# Substitutions in a minibinder against an MmcQ/YjbR family protein

Target, an MmcQ/YjbR family DNA-binding protein from an Acidimicrobiia bacterium: MTIESRRQRLIELAESLPEVTVEPGGDDNDHLGLSVRDRRFGWYLEDHHDDGVIALTCKAPPGVNTELADADPDRFFIPSYTGPRGWIGVRLDLNEVDWDHIDHLLEDAYRLTAPKSLVTQMEDNRPLP

Starting binder, 82 residues: NEELEELEEEIDELLDKLMGQPKYNFEELDDDFRRILRKYGLSESGSSSSSGLSEEAKEFRQMLEEFEKDKEEYLKRKRERQ

Co-folded model of the target and the binder:
Amino acid sequence: MTIESRRQRLIELAESLPEVTVEPGGDDNDHLGLSVRDRRFGWYLEDHHDDGVIALTCKAPPGVNTELADADPDRFFIPSYTGPRGWIGVRLDLNEVDWDHIDHLLEDAYRLTAPKSLVTQMEDNRPLP
Amino acid sequence: NEELEELEEEIDELLDKLMGQPKYNFEELDDDFRRILRKYGLSESGSSSSSGLSEEAKEFRQMLEEFEKDKEEYLKRKRERQ
Repeated sequence: MTIESRRQRLIELAESLPEVTVEPGGDDNDHLGLSVRDRRFGWYLEDHHDDGVIALTCKAPPGVNTELADADPDRFFIPSYTGPRGWIGVRLDLNEVDWDHIDHLLEDAYRLTAPKSLVTQMEDNRPLP
Repeated sequence: NEELEELEEEIDELLDKLMGQPKYNFEELDDDFRRILRKYGLSESGSSSSSGLSEEAKEFRQMLEEFEKDKEEYLKRKRERQ
């Protein structure tokens, strides 16, 4: 998959969640902010620290960020600044990306952030009325 | 309780700036860090805030330490490109 394909796939997964907004940021839209009802729950980052890394960072349930980073440090990392507050980082620039796992991470981040009614809507496979 | 909630909101705004910028605006972010340190009395040498913020002060100082490392690395890379 190309970088553009990975960016687009992330957008599709994020936008499948009720009322998620994906806002471009930085120069030339190389960062994407993921939020619901004006609350940030994730970032898609391209080369944020001039390091060539493409990653998703997002909220995770308590302890999950350290558990994943300890188990698979090539794929997962503790983000600067947000890591102590429970966020997880996952590389999107590796040869293979497990998009089912990415979708699960986004779902958990959304569940931690969105109002209860929207979480219920997501979980009920909810069409809009 | 109210002071803690305000601090958490200000930290969240600061983190949104840090993560949302393609390159750090170090002058603006440095000013933001100093303002929060001053407003909530979180400095190492002169904490006069309530004892209910001591854990928050420790966490915030760790964030500042990370910021200072990022700033130093940025300045190093800038010198190397010249």

The site combined strands of the target, carrying Arg40, Trp43 and Leu45, with loops carrying Asp27, Tyr81 and Arg85. The binder met it with helix 1, the following loop and helix 3. All structures and binding changes reported here were predicted computationally, not observed in experiments. Each mutant was built on, and compared with, the best design so far, called the incumbent. Substitutions always refer to the binder.

## 1. G20S and R77Y

Binder Gly20, in helix 1, grazed target Gly25, Gly26 and Trp43, while Arg77, in helix 3, grazed target Asp50. The mutant was predicted to bind about equally well, and the starting design was retained. Ser20 packed on target Trp43 and formed a backbone hydrogen bond with Gly26, whereas Tyr77 had no steady contact. A small side chain apparently fitted at position 20.

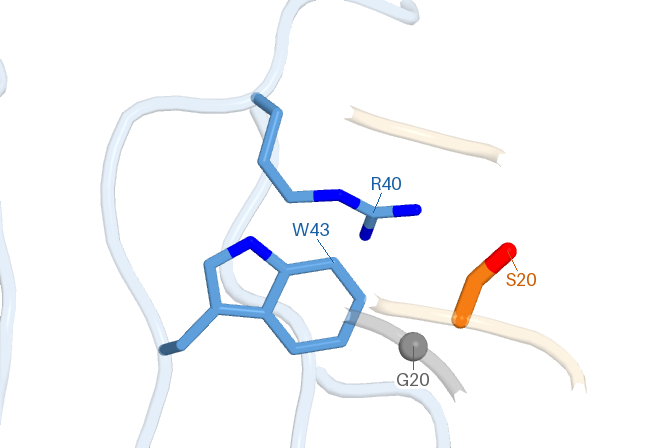
G20S beside target Arg40 and Trp43, with the old side chain gray, the new one orange and target residues blue. Each close-up shows one of several predicted models, with close polar atoms joined by dashes; only those that persist from model to model count as bonds in the text.

## 2. M63W and R81L

In binder helix 3, Met63 lightly touched target Tyr81, and Arg81 had no steady partner. Put simply, the pair made the modelled binder stick less tightly and was discarded. No reliable pose emerged. The bulky indole may have crowded the target loop, although R81L could also have contributed.

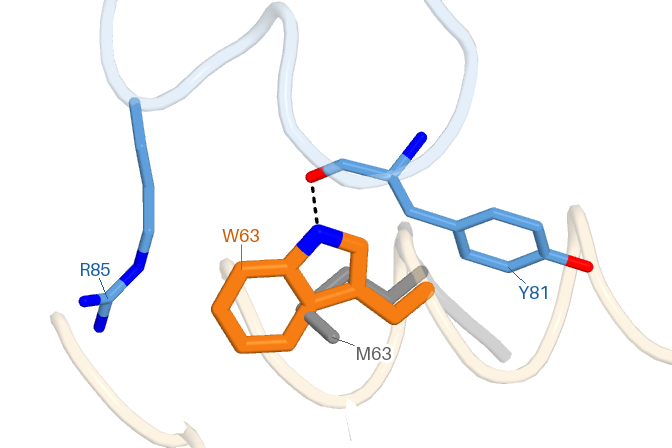
M63W with target Tyr81 and Arg85.

## 3. S48T and E66Q

Binder Ser48 lay in a loop without steady target contact; Glu66, in helix 3, packed on and hydrogen-bonded to target Tyr81. The substitutions shifted predicted binding favorably, and this mutant became the incumbent.

Thr48 remained unengaged. Gln66 gave up the hydrogen bonds but packed on target Ser80 and Tyr81. Binder Met19 reached target Thr82 and binder Tyr24 reached target His49, while the salt bridge from Glu8 to target Arg85 was lost. A neutral amide may be easier than a carboxylate to bury against this loop, though neither substitution was tested alone.

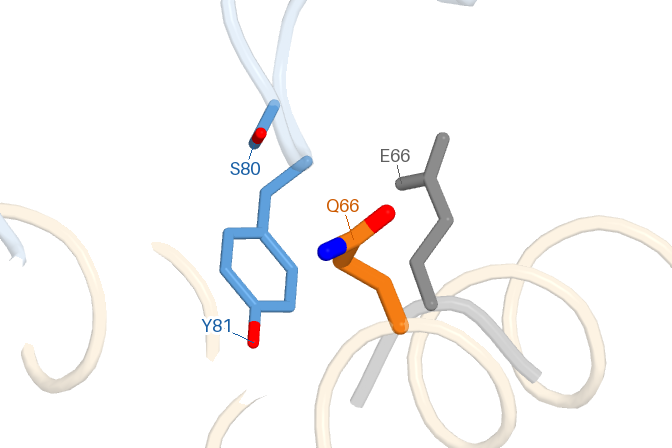
E66Q with target Ser80 and Tyr81.

## 4. L15W and Q66S

Binder Leu15, in helix 1, packed on target Tyr81 and Arg85, and Gln66 on target Ser80 and Tyr81. This variant was expected to bind far worse and was rejected. It could not be placed with confidence. Tryptophan may have overfilled the leucine's space, while serine was probably too short to preserve the glutamine's packing.

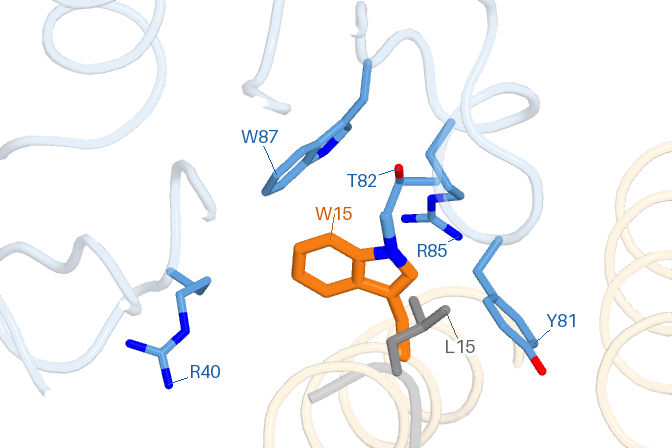
L15W among target Arg40, Tyr81, Thr82, Arg85 and Trp87.

## 5. M63K and R77Q

In the incumbent, Met63 packed on target Tyr81 and Arg77 formed a salt bridge with target Asp50. The mutant was predicted to stick far less tightly and was dropped. Its pose was uncertain. Since Arg77 had been replaced without evident cost in mutant 1, albeit from a weaker contact, a charged lysine at a hydrophobic position was the likelier problem.

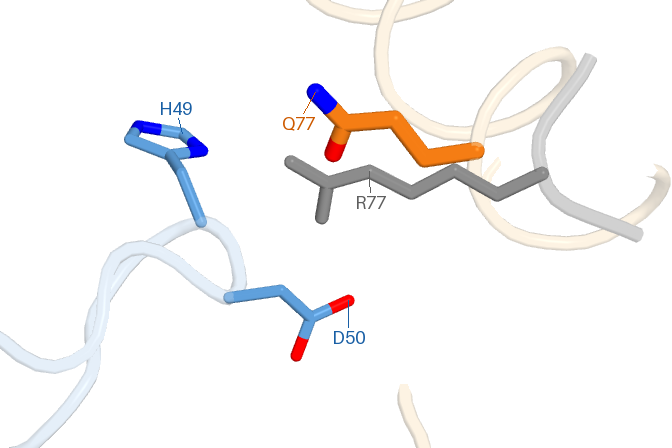
R77Q near target His49 and Asp50, with the variant overlaid on the earlier design's pose.

## 6. Y24Q and D70Q

Binder Tyr24, in the loop after helix 1, packed on target His48 and His49 and hydrogen-bonded to the former. Asp70, in helix 3, hydrogen-bonded to target Tyr81. Placed in the incumbent, the pair shifted computed binding unfavorably and was not kept.

Gln70 preserved the hydrogen bond and added packing, but Gln24 only brushed target Asp27. Elsewhere, binder Glu8 replaced Glu59 as the salt-bridge partner of target Arg85. Losing the aromatic ring's contacts with the histidines plausibly outweighed the gains.

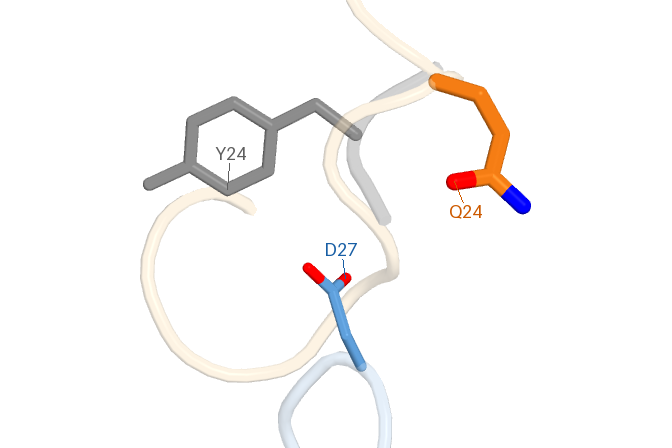
Y24Q near target Asp27, with the old binder overlaid on the new pose.

## 7. F67Y and D70F

Both positions in binder helix 3 engaged target Tyr81, Phe67 through packing and a backbone hydrogen bond, and Asp70 through a hydrogen bond. The variant bound worse in the prediction and was set aside. The pose moved, leaving both new rings in only marginal contact with Tyr81. Phenylalanine cannot replace the aspartate's hydrogen bond, and the added bulk may have displaced the helix.

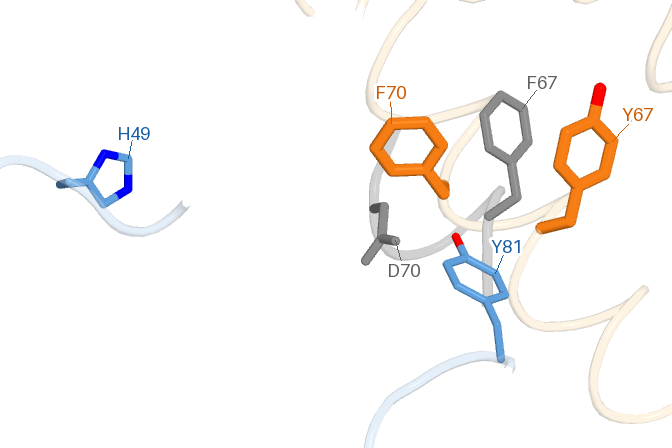
D70F and F67Y with target His49 and Tyr81.

## 8. G20P and Q21M

Binder Gly20 lightly touched target Gly25, Gly26, His31 and Trp43; the adjacent loop residue Gln21 grazed target His31 and His48. The pair made the modelled binder stick far less tightly, so the incumbent stood. Pro20 packed on target His31 and Trp43, with a backbone hydrogen bond to His31, while Met21 had no steady contact. These contacts did not explain the loss, though proline may have strained the end of the helix.

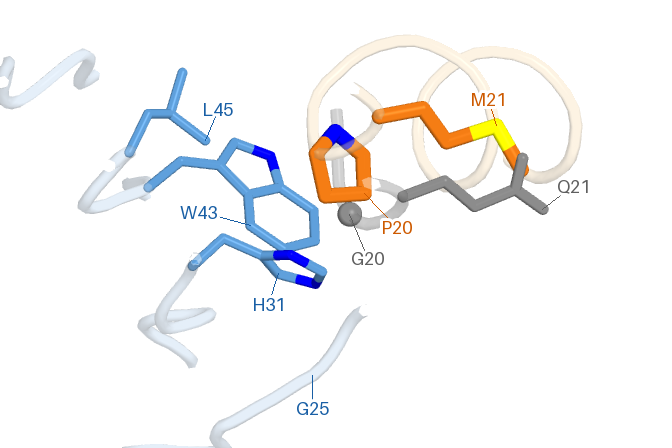
G20P and Q21M with target Gly25, His31, Trp43 and Leu45.

## 9. D31P and M63I

Binder Asp31, in helix 2, had no steady target contact, and Met63 packed on target Tyr81. Together the substitutions moved predicted binding in a favorable direction, and both were carried forward.

Pro31 stayed off the interface, while Ile63 packed on both Tyr81 and Pro84 of the target. Binder Gln62 also reached Pro84, and Glu8 and Asp16 gained packing on target Arg85 and Arg40, respectively. Binder Met19 and Tyr24 lost packing on target Thr82 and His49. A compact hydrophobic residue may suit these two rings better than tryptophan or lysine, although an indirect benefit from Pro31 remained possible.

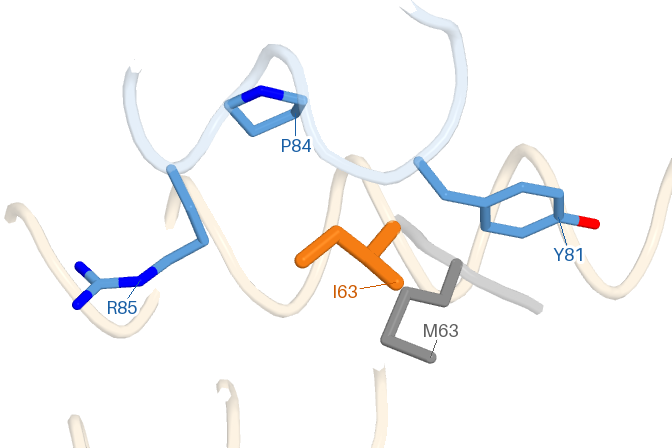
M63I with target Tyr81, Pro84 and Arg85.

## 10. D16E and E59Q

Binder Asp16, in helix 1, packed and formed a salt bridge with target Arg40. Glu59, in helix 3, packed on target Pro84 and formed a salt bridge with Arg85. The mutant was predicted to bind worse and was not adopted.

Glu16 kept both interactions. Gln59 still packed on Pro84 but exchanged the salt bridge for a hydrogen bond, and binder Glu8 stopped packing on Arg85. Either the lost charge or the longer, more flexible acid at position 16 could have been responsible.

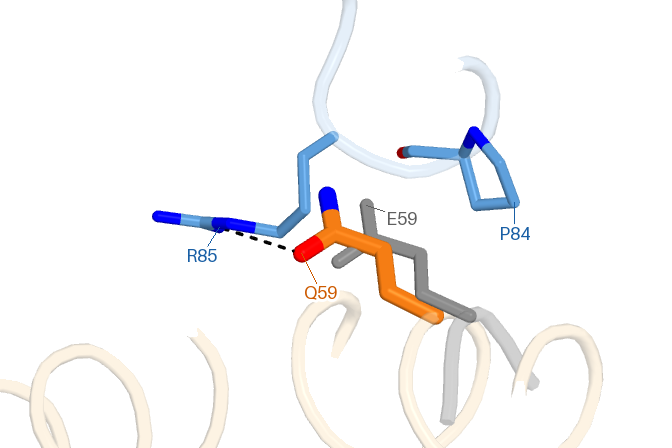
E59Q with target Pro84 and Arg85.

## 11. R34E and Q62L

Binder Arg34, in helix 2, lacked a steady target partner, while Gln62, in helix 3, packed on target Pro84. The pair was expected to loosen binding and was discarded. Leu62 still packed on Pro84, Glu34 remained unengaged, and binder Pro22 gained packing on target Asp27. The contacts offered no explanation for the decline.

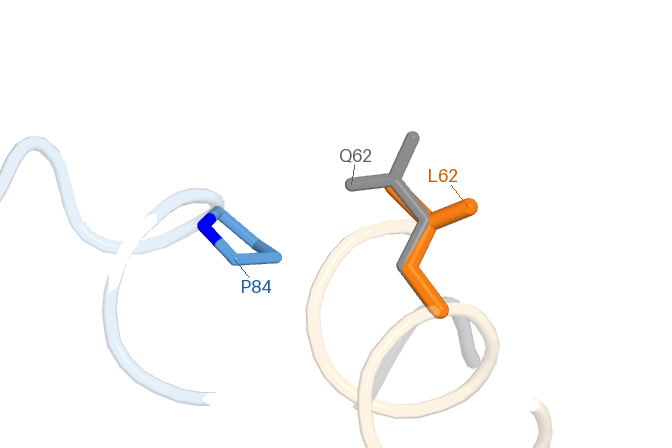
Q62L beside target Pro84.

## 12. P22S and E59Q

Binder Pro22, in the loop after helix 1, only skimmed target Asp27; Glu59 engaged target Pro84 and Arg85 as before. This combination shifted computed binding favorably and became the incumbent.

Ser22 packed on target Gly26 and Asp27 and hydrogen-bonded to Asp30 and the Asp27 backbone. Gln59 packed on and hydrogen-bonded to both Arg85 and Pro84, the latter through its backbone. Binder Met19 regained target Thr82, and binder Tyr24 packed on target Tyr81.

Unlike proline, serine can donate hydrogen bonds, which probably suited this acidic patch. E59Q had also appeared in the weaker mutant 10, pointing toward Ser22 as the source of the gain without isolating it.

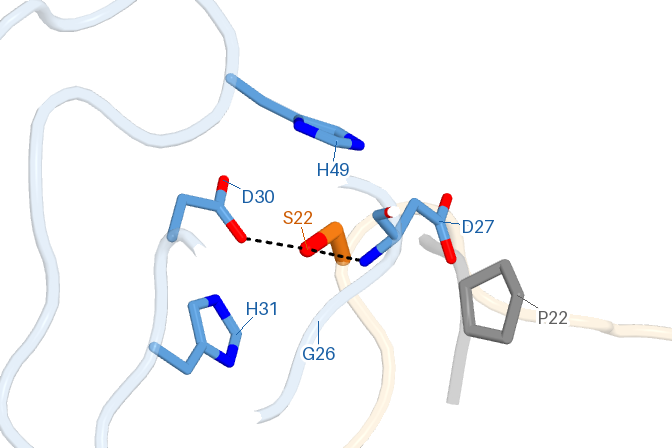
P22S with target Gly26, Asp27, Asp30, His31 and His49, with the old binder overlaid on the new pose.

## 13. L15T and Q21I

Binder Leu15 packed on target Tyr81, Thr82 and Arg85, while Gln21 grazed target His31. The variant was predicted to bind far worse and was rejected. Thr15 reached only Tyr81, and Ile21 had no steady partner. Binder Ser22 lost its bond to target Asp30, and Lys23 its backbone bond to target Asp27. Threonine probably underfilled a space that tryptophan may have overfilled, and Ile21 may have disturbed the loop.

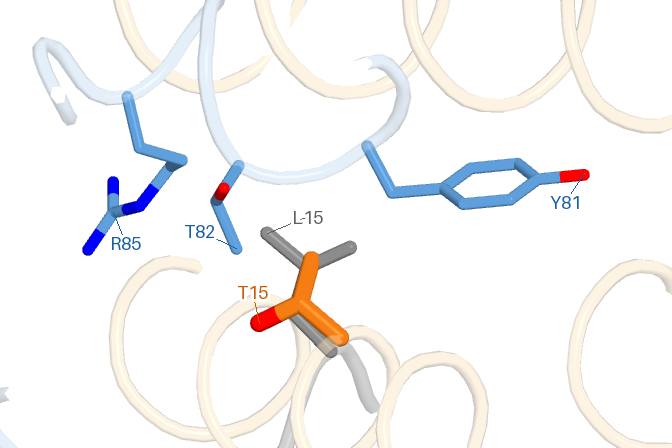
L15T with target Tyr81, Thr82 and Arg85.

## 14. G20A and N25D

Binder Gly20 shared a backbone hydrogen bond with target Gly26, and the loop residue Asn25 had no steady contact. The modelled mutant stuck about as tightly as before, leaving the incumbent in place.

Ala20 packed on target Trp43 and bonded through its backbone to His31; Asp25 was unengaged. Binder Tyr24 gained contacts with target His49, while Met19 and Ser22 lost some of theirs. Gains and losses apparently balanced.

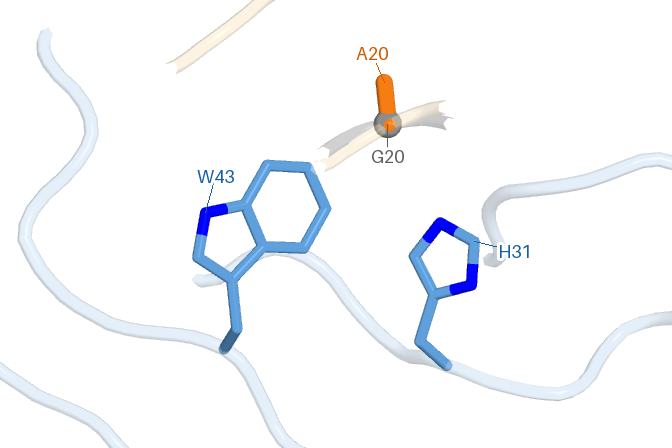
G20A with target His31 and Trp43.

## 15. D12N and Q62Y

Binder Asp12, in helix 1, formed a salt bridge with target Arg85, and Gln62 packed on target Pro84. The substitutions shifted predicted binding sharply for the worse and were dropped.

Asn12 retained only a hydrogen bond to Arg85. Tyr62 still packed on Pro84 and added a bond to the target Ser80 backbone, but binder Glu8, Asp16 and Met19 all lost packing. Removing a charge partner of Arg85 was a plausible cause, although the larger Tyr62 may also have unsettled the fit.

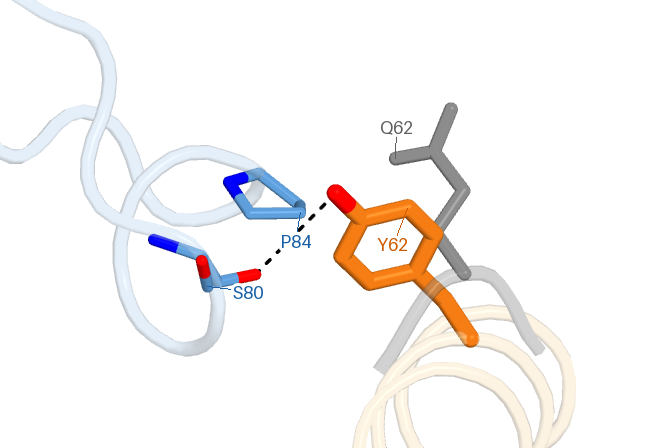
Q62Y with target Ser80 and Pro84.

## 16. E8Y and I63Y

Binder Glu8, in helix 1, packed and formed a salt bridge with target Arg85; Ile63 packed on target Tyr81 and Pro84. The variant was expected to bind far worse and was not retained. No dependable pose was obtained. It removed an acid from beside Arg85 and, like mutant 2, put a large ring at position 63, either of which could have disrupted the interface.

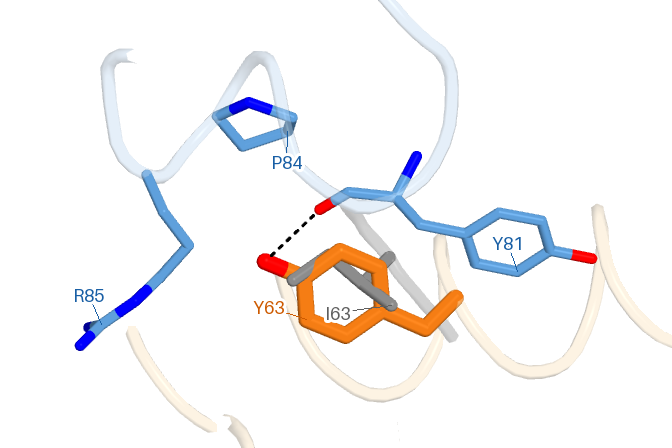
I63Y with target Tyr81, Pro84 and Arg85.

## 17. I11E and S22Q

Binder Ile11, in helix 1, packed on target Arg85, while Ser22 engaged target Gly26, Asp27 and Asp30. The pair made predicted binding far weaker and was discarded. The binder's placement became uncertain. Despite its complementary charge, glutamate may have been a poor replacement for hydrophobic packing on the arginine, and glutamine may have been too long for the serine's hydrogen bonds.

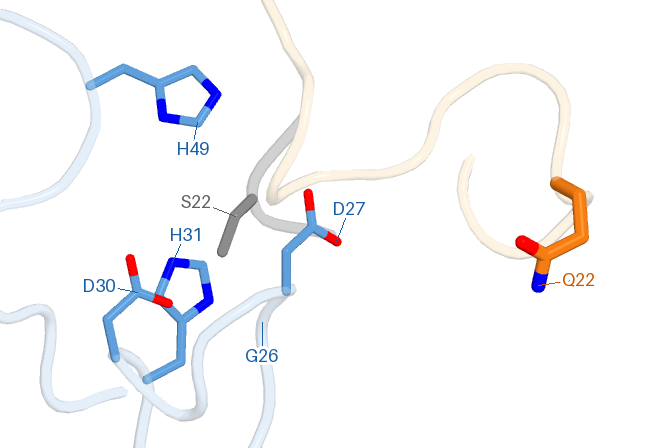
S22Q with target Gly26, Asp27, Asp30, His31 and His49, with the variant overlaid on the earlier design's pose.

## 18. G20Y and Q21T

Binder Gly20 made its backbone bond to target Gly26, and Gln21 lightly touched target His31. In the incumbent, these substitutions shifted modelled binding unfavorably and were not kept.

Tyr20 preserved the bond and packed on target Trp43, while Thr21 brushed Asp27. However, binder Met19 lost target His31 and Thr82, and Ser22 lost its bond to the Asp27 backbone. The ring may have displaced its neighbors, but every mutant that replaced Gln21 also fared worse, so the cause was unresolved.

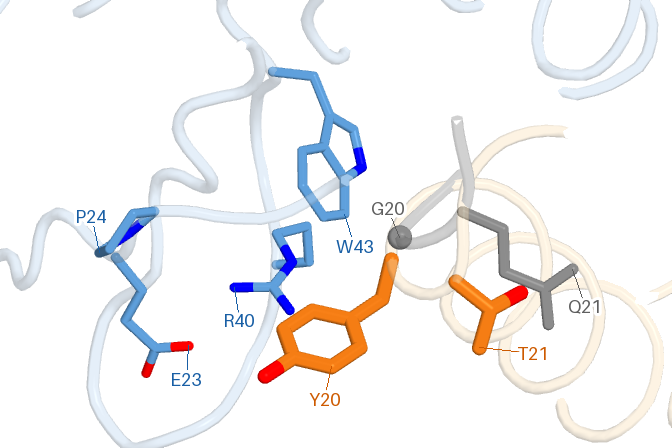
G20Y and Q21T with target Glu23, Pro24, Arg40 and Trp43.

## 19. Y24A and Q66G

Binder Tyr24 and Gln66 both packed on target Tyr81, and Gln66 also on Ser80. The variant was predicted to bind worse, and the incumbent stood. Ala24 had no steady contact and Gly66 scarcely reached Tyr81. Binder Lys23 and Gln59 also lost hydrogen bonds. Shortening both side chains probably uncovered the target tyrosine, and glycine may have destabilized helix 3.

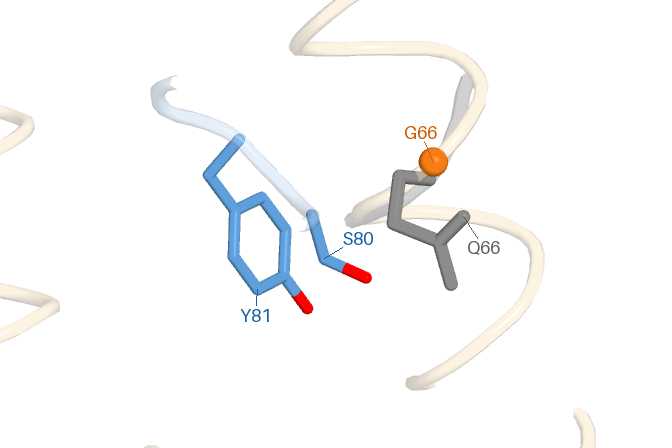
Q66G with target Ser80 and Tyr81.

## Final design and requirements of the target

The best design was mutant 12, carrying P22S, D31P, S48T, E59Q, M63I and E66Q. It was predicted to bind far better than the starting design, with a confidently modelled interface.

Final sequence: NEELEELEEEIDELLDKLMGQSKYNFEELDPDFRRILRKYGLSESGSTSSSGLSEEAKQFRQILEQFEKDKEEYLKRKRERQ

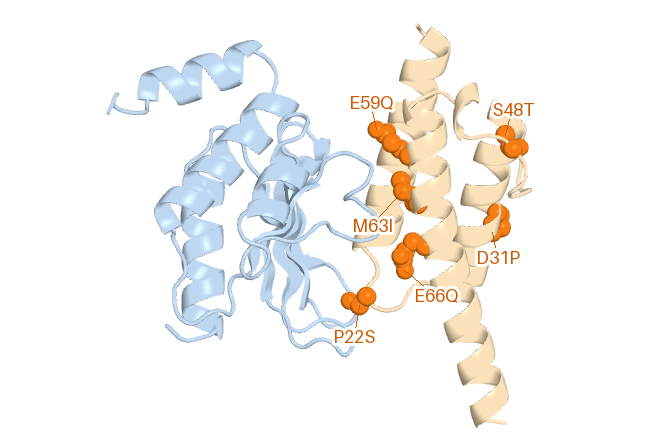
The final complex, with the target pale blue, the binder pale orange and side chains that differ from the start as orange spheres.

Because substitutions came in pairs, preferences at single positions remained inferences. The predictions favored enclosing target Tyr81 with hydrophobic binder residues Leu15, Leu18, Ile63 and Phe67, supported by Tyr24, a neutral Gln66 and a hydrogen bond from Asp70. Target Arg85 was best served by acids at binder positions 8 and 12, hydrophobic Ile11 and a polar residue at 59, and target Arg40 by Asp16. Binder Met19, never varied, covered target Trp43, Leu45 and Thr82, while Gln62 packed on target Pro84. The target's Gly26–Asp30 segment appeared to suit a small hydrogen-bond donor at position 22, with glycine, alanine or serine at 20.

The predictions disfavored mutants with large rings at binder positions 15, 20, 62, 63 or 70, charges at 11 or 63, shortened side chains at 15, 24 or 66, or replacements for Gln21. Adding contacts at one position was not enough, particularly when neighboring residues lost theirs.